# Nanobody variants against the methyltransferase CheR

The target is the chemotaxis protein methyltransferase CheR from Archangiaceae, or possibly one domain of it. The site spans a helix face, the neighboring strands and part of a second helix. All structures and binding outcomes here are computed predictions, and none comes from an assay.

Target sequence: MENSGTPHRSVLLVEDDPANWLTLSAVLEEAGFTVAVAESLPQAGQLLEGQPRYDAVLMDWSLGDGDARELIPLVRRRVPAAKIVLVSGQGRAAPPVQVDAVFHKGAHVDELLACLERLLSPGRG

Starting nanobody: QLQLVESGGGLVQAGGSMRLSCAASRNIADLVLGWHRQAPGKQRELVAKIYRDTTLYADSVKGRFTISRDNTKNTVYLQMNSLKVEDTAVYYCAARNKLLIPTYWGQGTQVTVSS

The predicted pose of the binder on its target:
Amino acid sequence: MENSGTPHRSVLLVEDDPANWLTLSAVLEEAGFTVAVAESLPQAGQLLEGQPRYDAVLMDWSLGDGDARELIPLVRRRVPAAKIVLVSGQGRAAPPVQVDAVFHKGAHVDELLACLERLLSPGRG
Amino acid sequence: QLQLVESGGGLVQAGGSMRLSCAASRNIADLVLGWHRQAPGKQRELVAKIYRDTTLYADSVKGRFTISRDNTKNTVYLQMNSLKVEDTAVYYCAARNKLLIPTYWGQGTQVTVSS
């Protein structure tokens, strides 16, 4: 595989339920993204410490082992250009946080893809 | 470093069945494994994935195809039943570690469903 001159669109997906992350990673991969999956806060921390090249970090706000928002300072420190998208369950308003977008799980996946394309575009309106 | 070799493709009549196999060159127990397909003139599309006990299927194949694995043979399978002409494609085996970005691909095996 040659990577010279080809832009990489890479995503870190933080999600502890394999049914959810298999689905989301498949959607993202079909759209041309490369996806790394972390199933826990410690695993996400390891990936973020290890030379990260993520254009976006998608965080499921409700992880079984804690609050994924705890990763926000680490993402901002290690990958300051990355866009952060909070993935939220239907019917609950996300608390105020410093994220670039919120995606509600009940929405169609095309809306997630459109959101990512908007966030990662060079900004022509 | 991971080699994947598909087999089991060929010609089959509509309504028939076929089983694809993908042999891996090393242990597959903790990998995300999958089958993709590419019909002439179309983009490659996901057919099925498996990670441990969790499976995912494309809507177009649900209820007709089953992905499975045999850890003792480092092999992943795709059982295809009730085949339709629309299932005609080159089928590719794919594998990746969920913590690593690159996907490893096999060379593909042709499945042709005749009416």

Numbering runs sequentially along each chain, without an antibody scheme. At the start, the binder's CDR2 lies against the target helix around W21 and L22, while CDR3 follows the target strand from T34 to V37. Every swap is in the binder.

## CDR2 and the helix face

The model suggests that Y51W with L56R leaves affinity far lower than at the start. Binder Y51 rests on target W21 and L22, and binder L56 also touches L22. The mutant has no reliable pose, but a larger ring and a new charge may suit this nonpolar patch poorly.

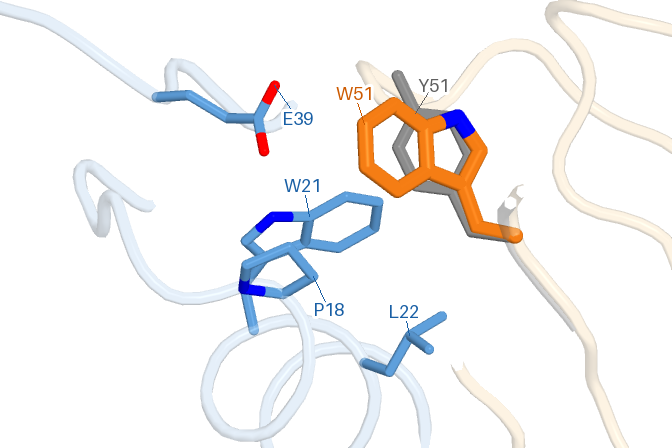
Y51W overlaid on the earlier pose, with the old side chain gray, the new one orange, and target P18, W21, L22 and E39 blue. Each close-up shows one of several predicted models, with close polar atoms joined by dashes; a bond that most other predictions lack is treated as absent in the text.

In simulations of the complex, the Y51R, L56M mutant is predicted to bind far less favorably than the starting design. Its placement is uncertain. Methionine keeps position 56 nonpolar, so trading the ring against target W21 for a flexible cation is the likelier cost, though the swaps are not separated.

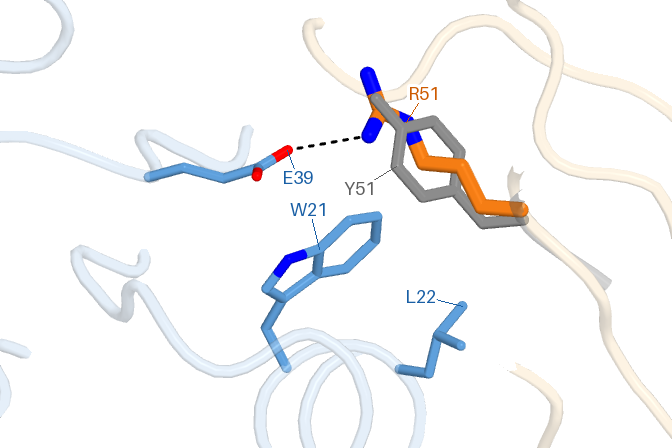
Y51R with target W21, L22 and E39.

The Y51L, R96K mutant is predicted to bind far worse, with no dependable pose. Leucine lacks tyrosine's flat face. The second swap changes a CDR3 arginine that forms a salt bridge with target E29 and a hydrogen bond to the backbone of target V35.

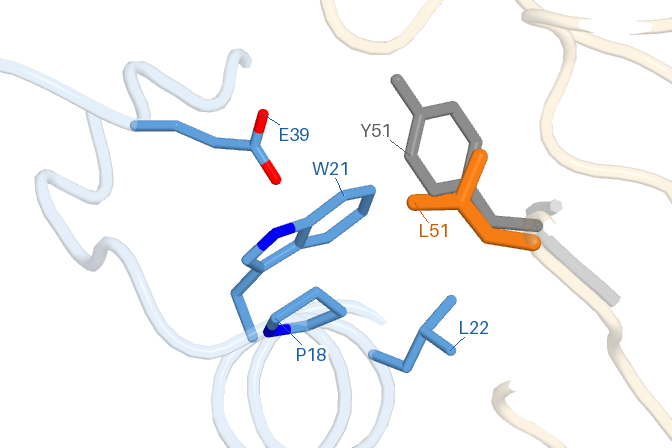
Y51L with target P18, W21, L22 and E39.

Honestly, the L56W, I101V mutant looks like a step backward in the model, which cannot place it confidently. Tryptophan may be too bulky where leucine meets target L22, and valine may fall short where isoleucine reaches target T34.

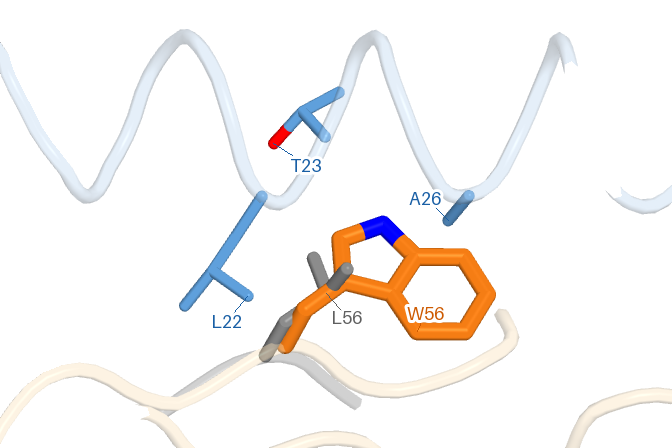
L56W with target L22, T23 and A26.

The model suggests that T54V with R96K raises affinity. Binder V54 keeps target P18 and A19 but leaves L22, a contact that binder Y51 also loses. Binder K96 keeps the bond to the target V35 backbone and loses the E29 salt bridge. Replacing threonine's hydroxyl with a methyl may suit the nonpolar proline and alanine, but neither swap is isolated. Both carry forward.

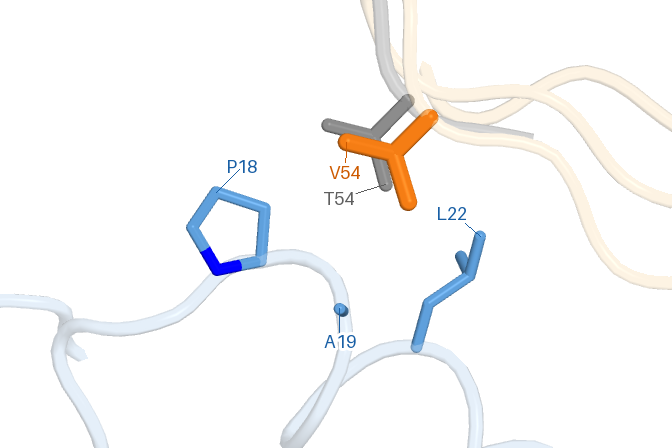
T54V with target P18, A19 and L22.

In simulations, the T55V, K96R mutant is predicted to bind less favorably than the best design so far. Binder position 55 only grazes target L22 with either side chain. Arginine regains the salt bridge to target E29 and keeps the V35 backbone bond, so the contacts do not explain the decline.

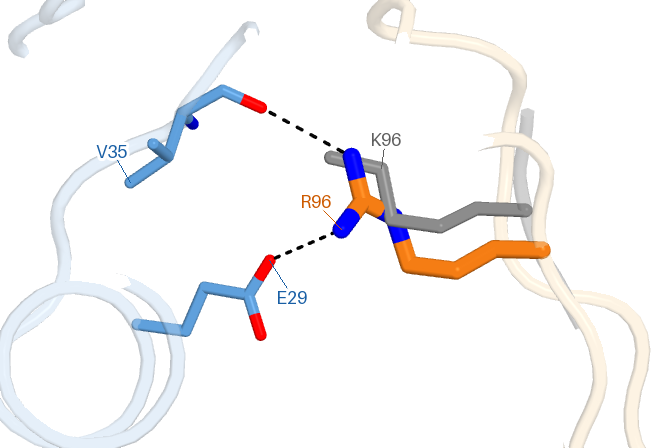
K96R with target E29 and V35.

## Around target W21 and E29

The K98G, L99D mutant is predicted to bind far worse and has no settled pose. Binder K98 lies against target W21, forms a salt bridge with E39 and pairs backbone to backbone with V37. Binder L99 touches target Q43. Glycine removes the lysine side chain and may loosen the loop, while aspartate could be repelled by target E39.

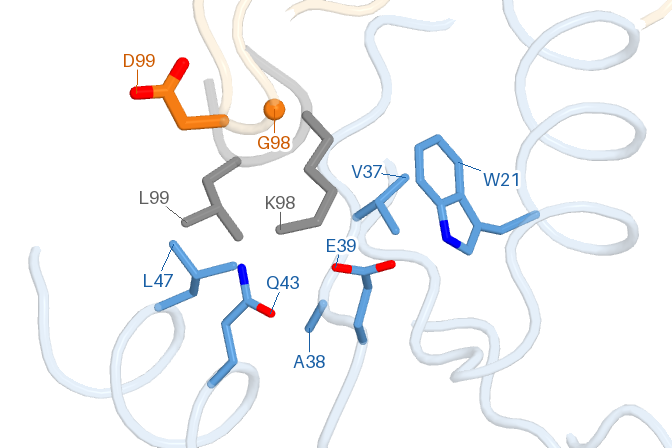
K98G and L99D with target W21, V37, E39, Q43 and L47.

The Y51G, T55S mutant looks like a large step backward in the prediction, and its pose is unresolved. In the best design so far, binder Y51 covers target P18 and W21, whereas binder T55 hardly reaches the target. Losing the ring is therefore the more plausible cause.

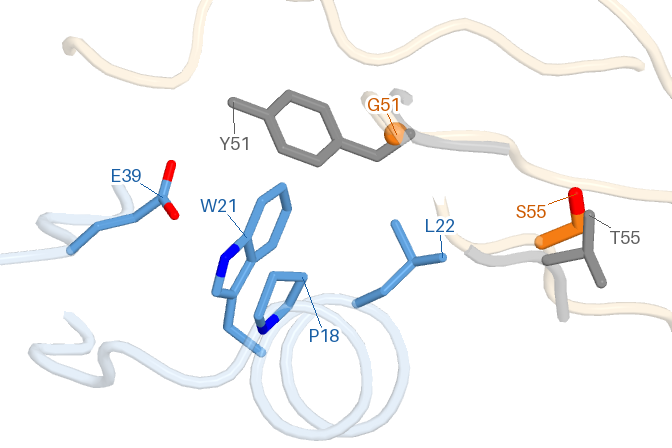
Y51G and T55S with target P18, W21, L22 and E39.

The model suggests that K49L alone lowers affinity. This CDR2 lysine lays its carbon chain over target L22 and A26 and pairs its charge with E29. With leucine, the binder takes a different pose, and position 49 meets target L22 and T23. The salt bridge may help set the binder's orientation.

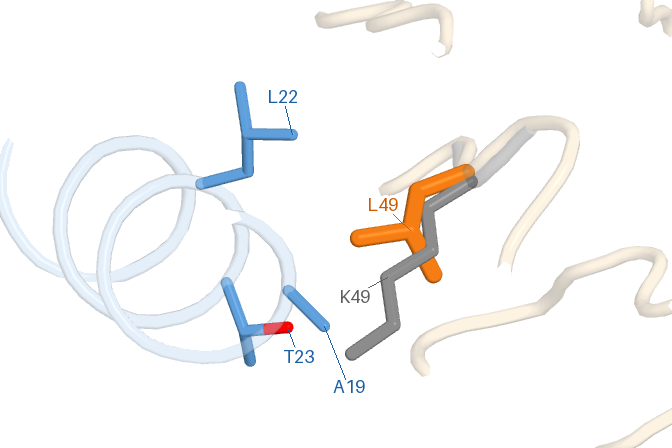
K49L with target A19, L22 and T23, the old binder overlaid on the new pose.

In simulations, the K49I mutant is predicted to bind far less favorably than the best design so far, and no trustworthy pose emerges. Like leucine, isoleucine cannot pair with target E29. Its branch near the backbone may also fit poorly, which could account for the larger loss.

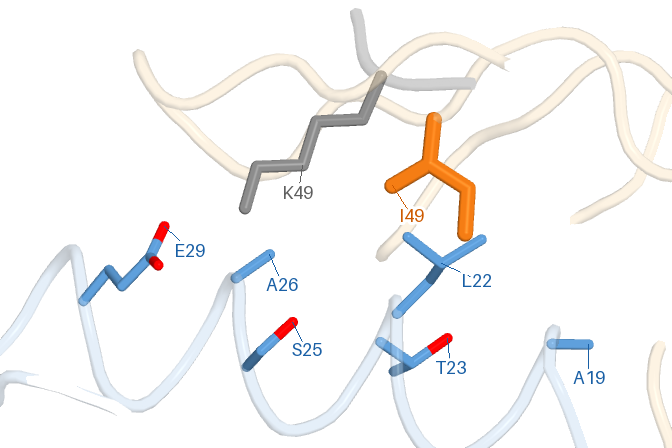
K49I with target L22, A26, E29 and their helix neighbors.

The K49R, K96N mutant is predicted to bind worse. Binder R49 retains target L22 and the E29 salt bridge but loses A26. The shorter N96 has no lasting target contact, and binder framework residue L46 loses its backbone hydrogen bond to target E30. Keeping the charge at 49 does not protect this pair, though either swap could be responsible.

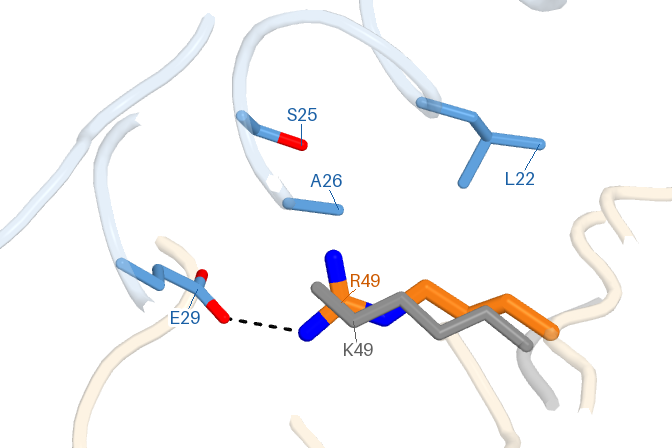
K49R with target L22, S25, A26 and E29.

## The CDR loops across strand and helix

Honestly, the I101Y mutant looks like a wash in the model. Tyrosine keeps isoleucine's contact with target T34 and adds V35, yet the extra contact brings no clear gain. The position appears to have room for a ring, but the swap is not kept.

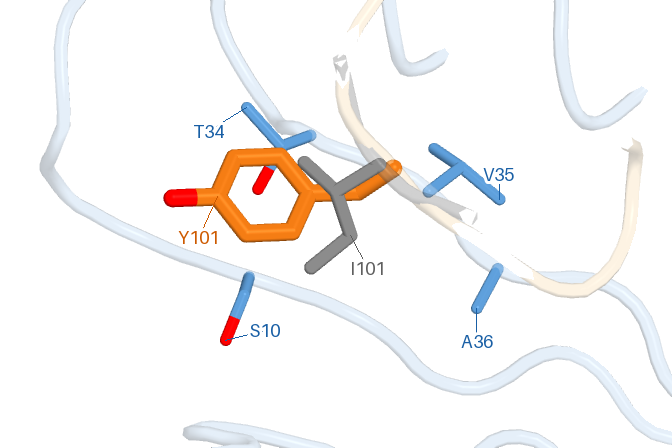
I101Y with target S10, T34, V35 and A36.

The model suggests that L100E leaves affinity higher than before. Leucine only brushes target V35, and glutamate only brushes V35 and A36, so direct contacts do not explain the gain. A charged side chain may be more comfortable at a position that probably faces water. L100E carries forward.

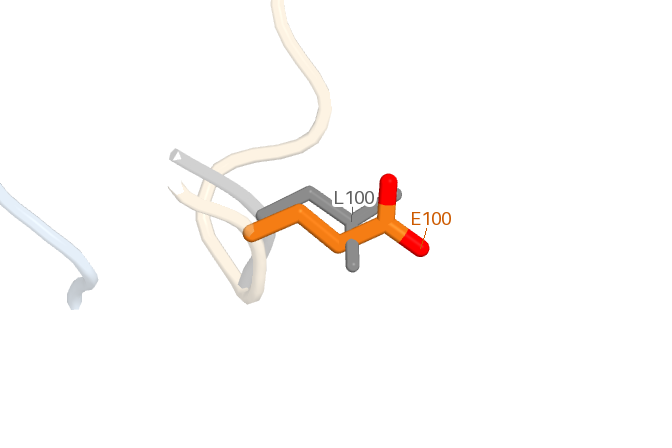
L100E, with no target residue near enough to draw.

In simulations, the Y51F, L56R mutant is predicted to bind far less favorably than the best design so far, and in a different pose. Binder position 51 moves from target P18 and W21 to A26, V27 and E30. Binder position 56 exchanges packing against target L22 for a salt bridge with E29. The new charge may draw the binder out of register, although the missing tyrosine hydroxyl could also matter.

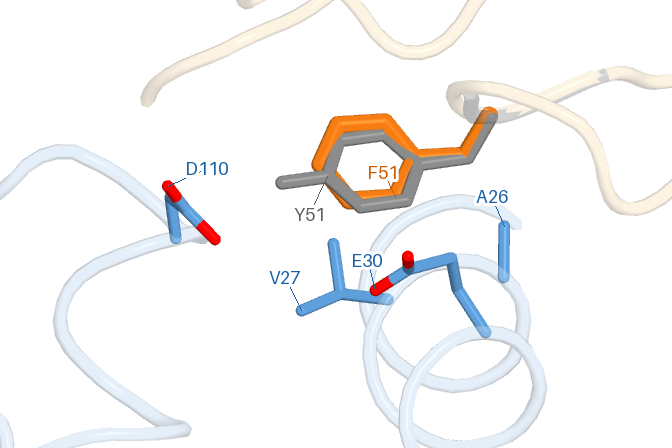
Y51F with target A26, V27, E30 and D110, the old binder overlaid on the new pose.

The R52K, K96R mutant is predicted to bind far worse. Binder position 52 has no persistent target contact before or after. R96 again adds the salt bridge to target E29 and keeps the V35 backbone bond, while binder I101 loses its packing against V35. These small changes do not readily explain so large a drop.

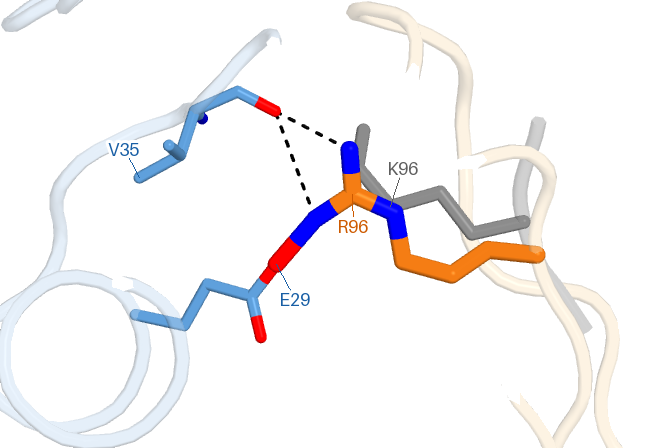
K96R beside target E29 and V35.

The Y51R, L56I mutant looks like a long step backward in the model, with no convincing placement. Isoleucine preserves the nonpolar character next to target L22. Suspicion again falls on arginine replacing the ring against target P18 and W21, though the paired swap prevents a firm assignment.

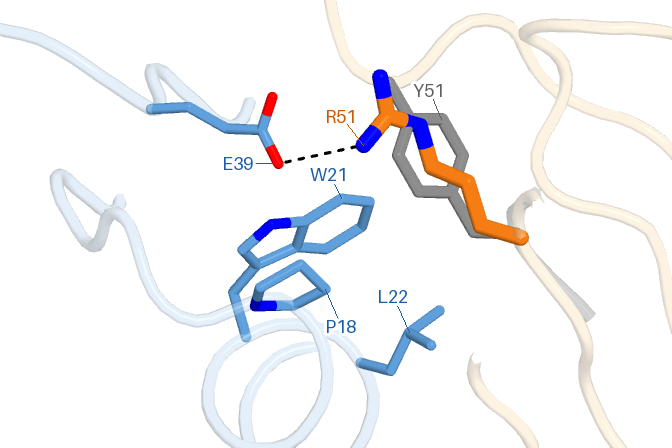
Y51R with target P18, W21, L22 and E39.

The model suggests that V32W with K96I leaves affinity far lower, and it gives no reliable pose. Binder V32, in CDR1, sits against target W21, where a second tryptophan may not fit. Isoleucine at 96 has no side-chain donor to offer the target V35 backbone.

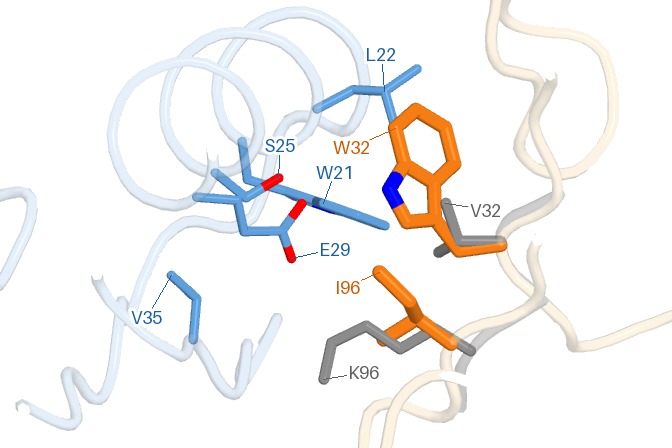
V32W and K96I overlaid on the earlier pose, with target W21, L22, S25, E29 and V35.

In simulations, the L99F mutant is predicted to bind about as favorably as the best design so far. Phenylalanine keeps the contact with target Q43 and extends to L47. Leucine may already supply enough nonpolar surface against this second helix, and it stays.

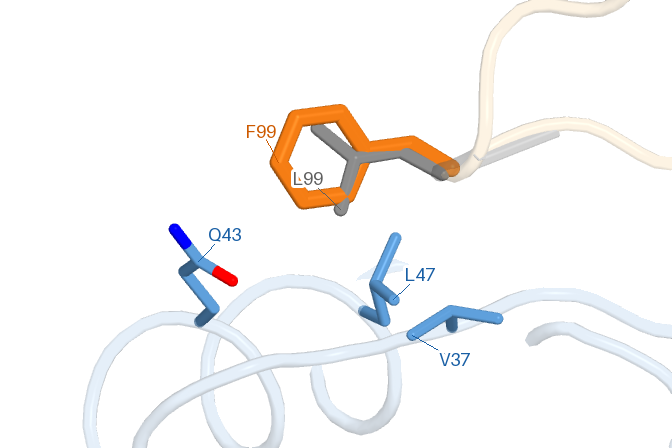
L99F with target V37, Q43 and L47.

The I101L, P102G mutant is predicted to bind better. Binder I101 touches target T34 and V35, and L101 adds target S10, A36 and Y54. Binder position 102 makes no stable contact in either form. Glycine may free the backbone so that leucine can settle across the strands, but the two effects are not separated. Both swaps are kept.

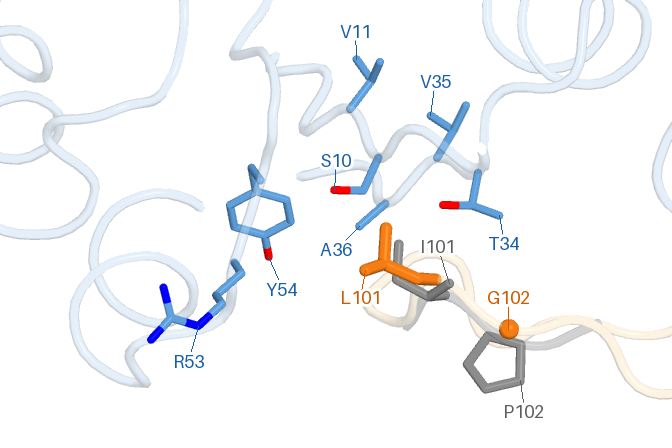
I101L and P102G with target S10, V11, T34, V35, A36, R53 and Y54.

## The whole interface

The best design overall carries T54V, R96K, L100E, I101L and P102G. It is predicted to bind far better than the start, and its interface is modelled with confidence.

Final nanobody: QLQLVESGGGLVQAGGSMRLSCAASRNIADLVLGWHRQAPGKQRELVAKIYRDVTLYADSVKGRFTISRDNTKNTVYLQMNSLKVEDTAVYYCAAKNKLELGTYWGQGTQVTVSS

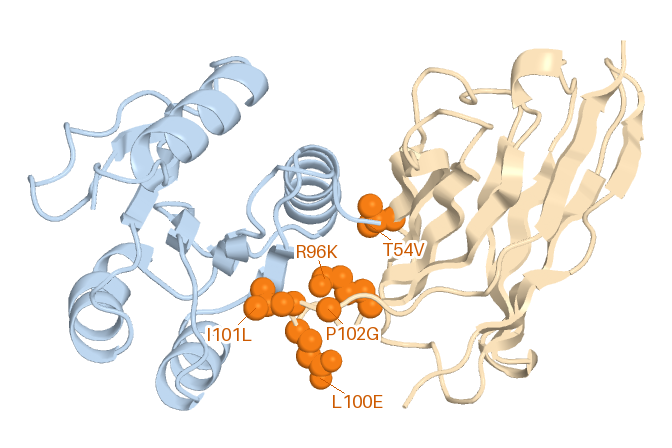
The final complex, with the target pale blue, the binder pale orange and the side chains that differ from the start as orange spheres.

On the helix face, the predictions favor nonpolar cover for target P18, A19, W21 and L22, supplied by binder V32, Y51, V54 and L56. Every mutant that replaces Y51 is predicted to be far worse, though each carries a second swap. Binder K49 pairs with target E29, and its single swaps give the clearest case for a long, positive side chain. Nearby, binder L46 holds target E30 through a backbone hydrogen bond.

Along the strand, the predictions favor lysine at binder 96 for the target V35 backbone, and lysine at binder 98 for target W21, V37 and E39. Binder 99 accepts leucine or phenylalanine against target Q43 and L47, and binder 100 does better with glutamate than leucine. Leucine at binder 101, followed by glycine, packs broadly across the strands.

The predictions disfavor aliphatic replacements for K49 and, within paired swaps, tryptophan at 32 or 56, arginine at 56, and loss of the K98 and L99 side chains. Extra contacts alone are a poor guide: larger rings at 99 and 101 bring no clear gain, and designs with R96 rank lower in all three comparisons that show its added salt bridge, though each comparison involves a second swap.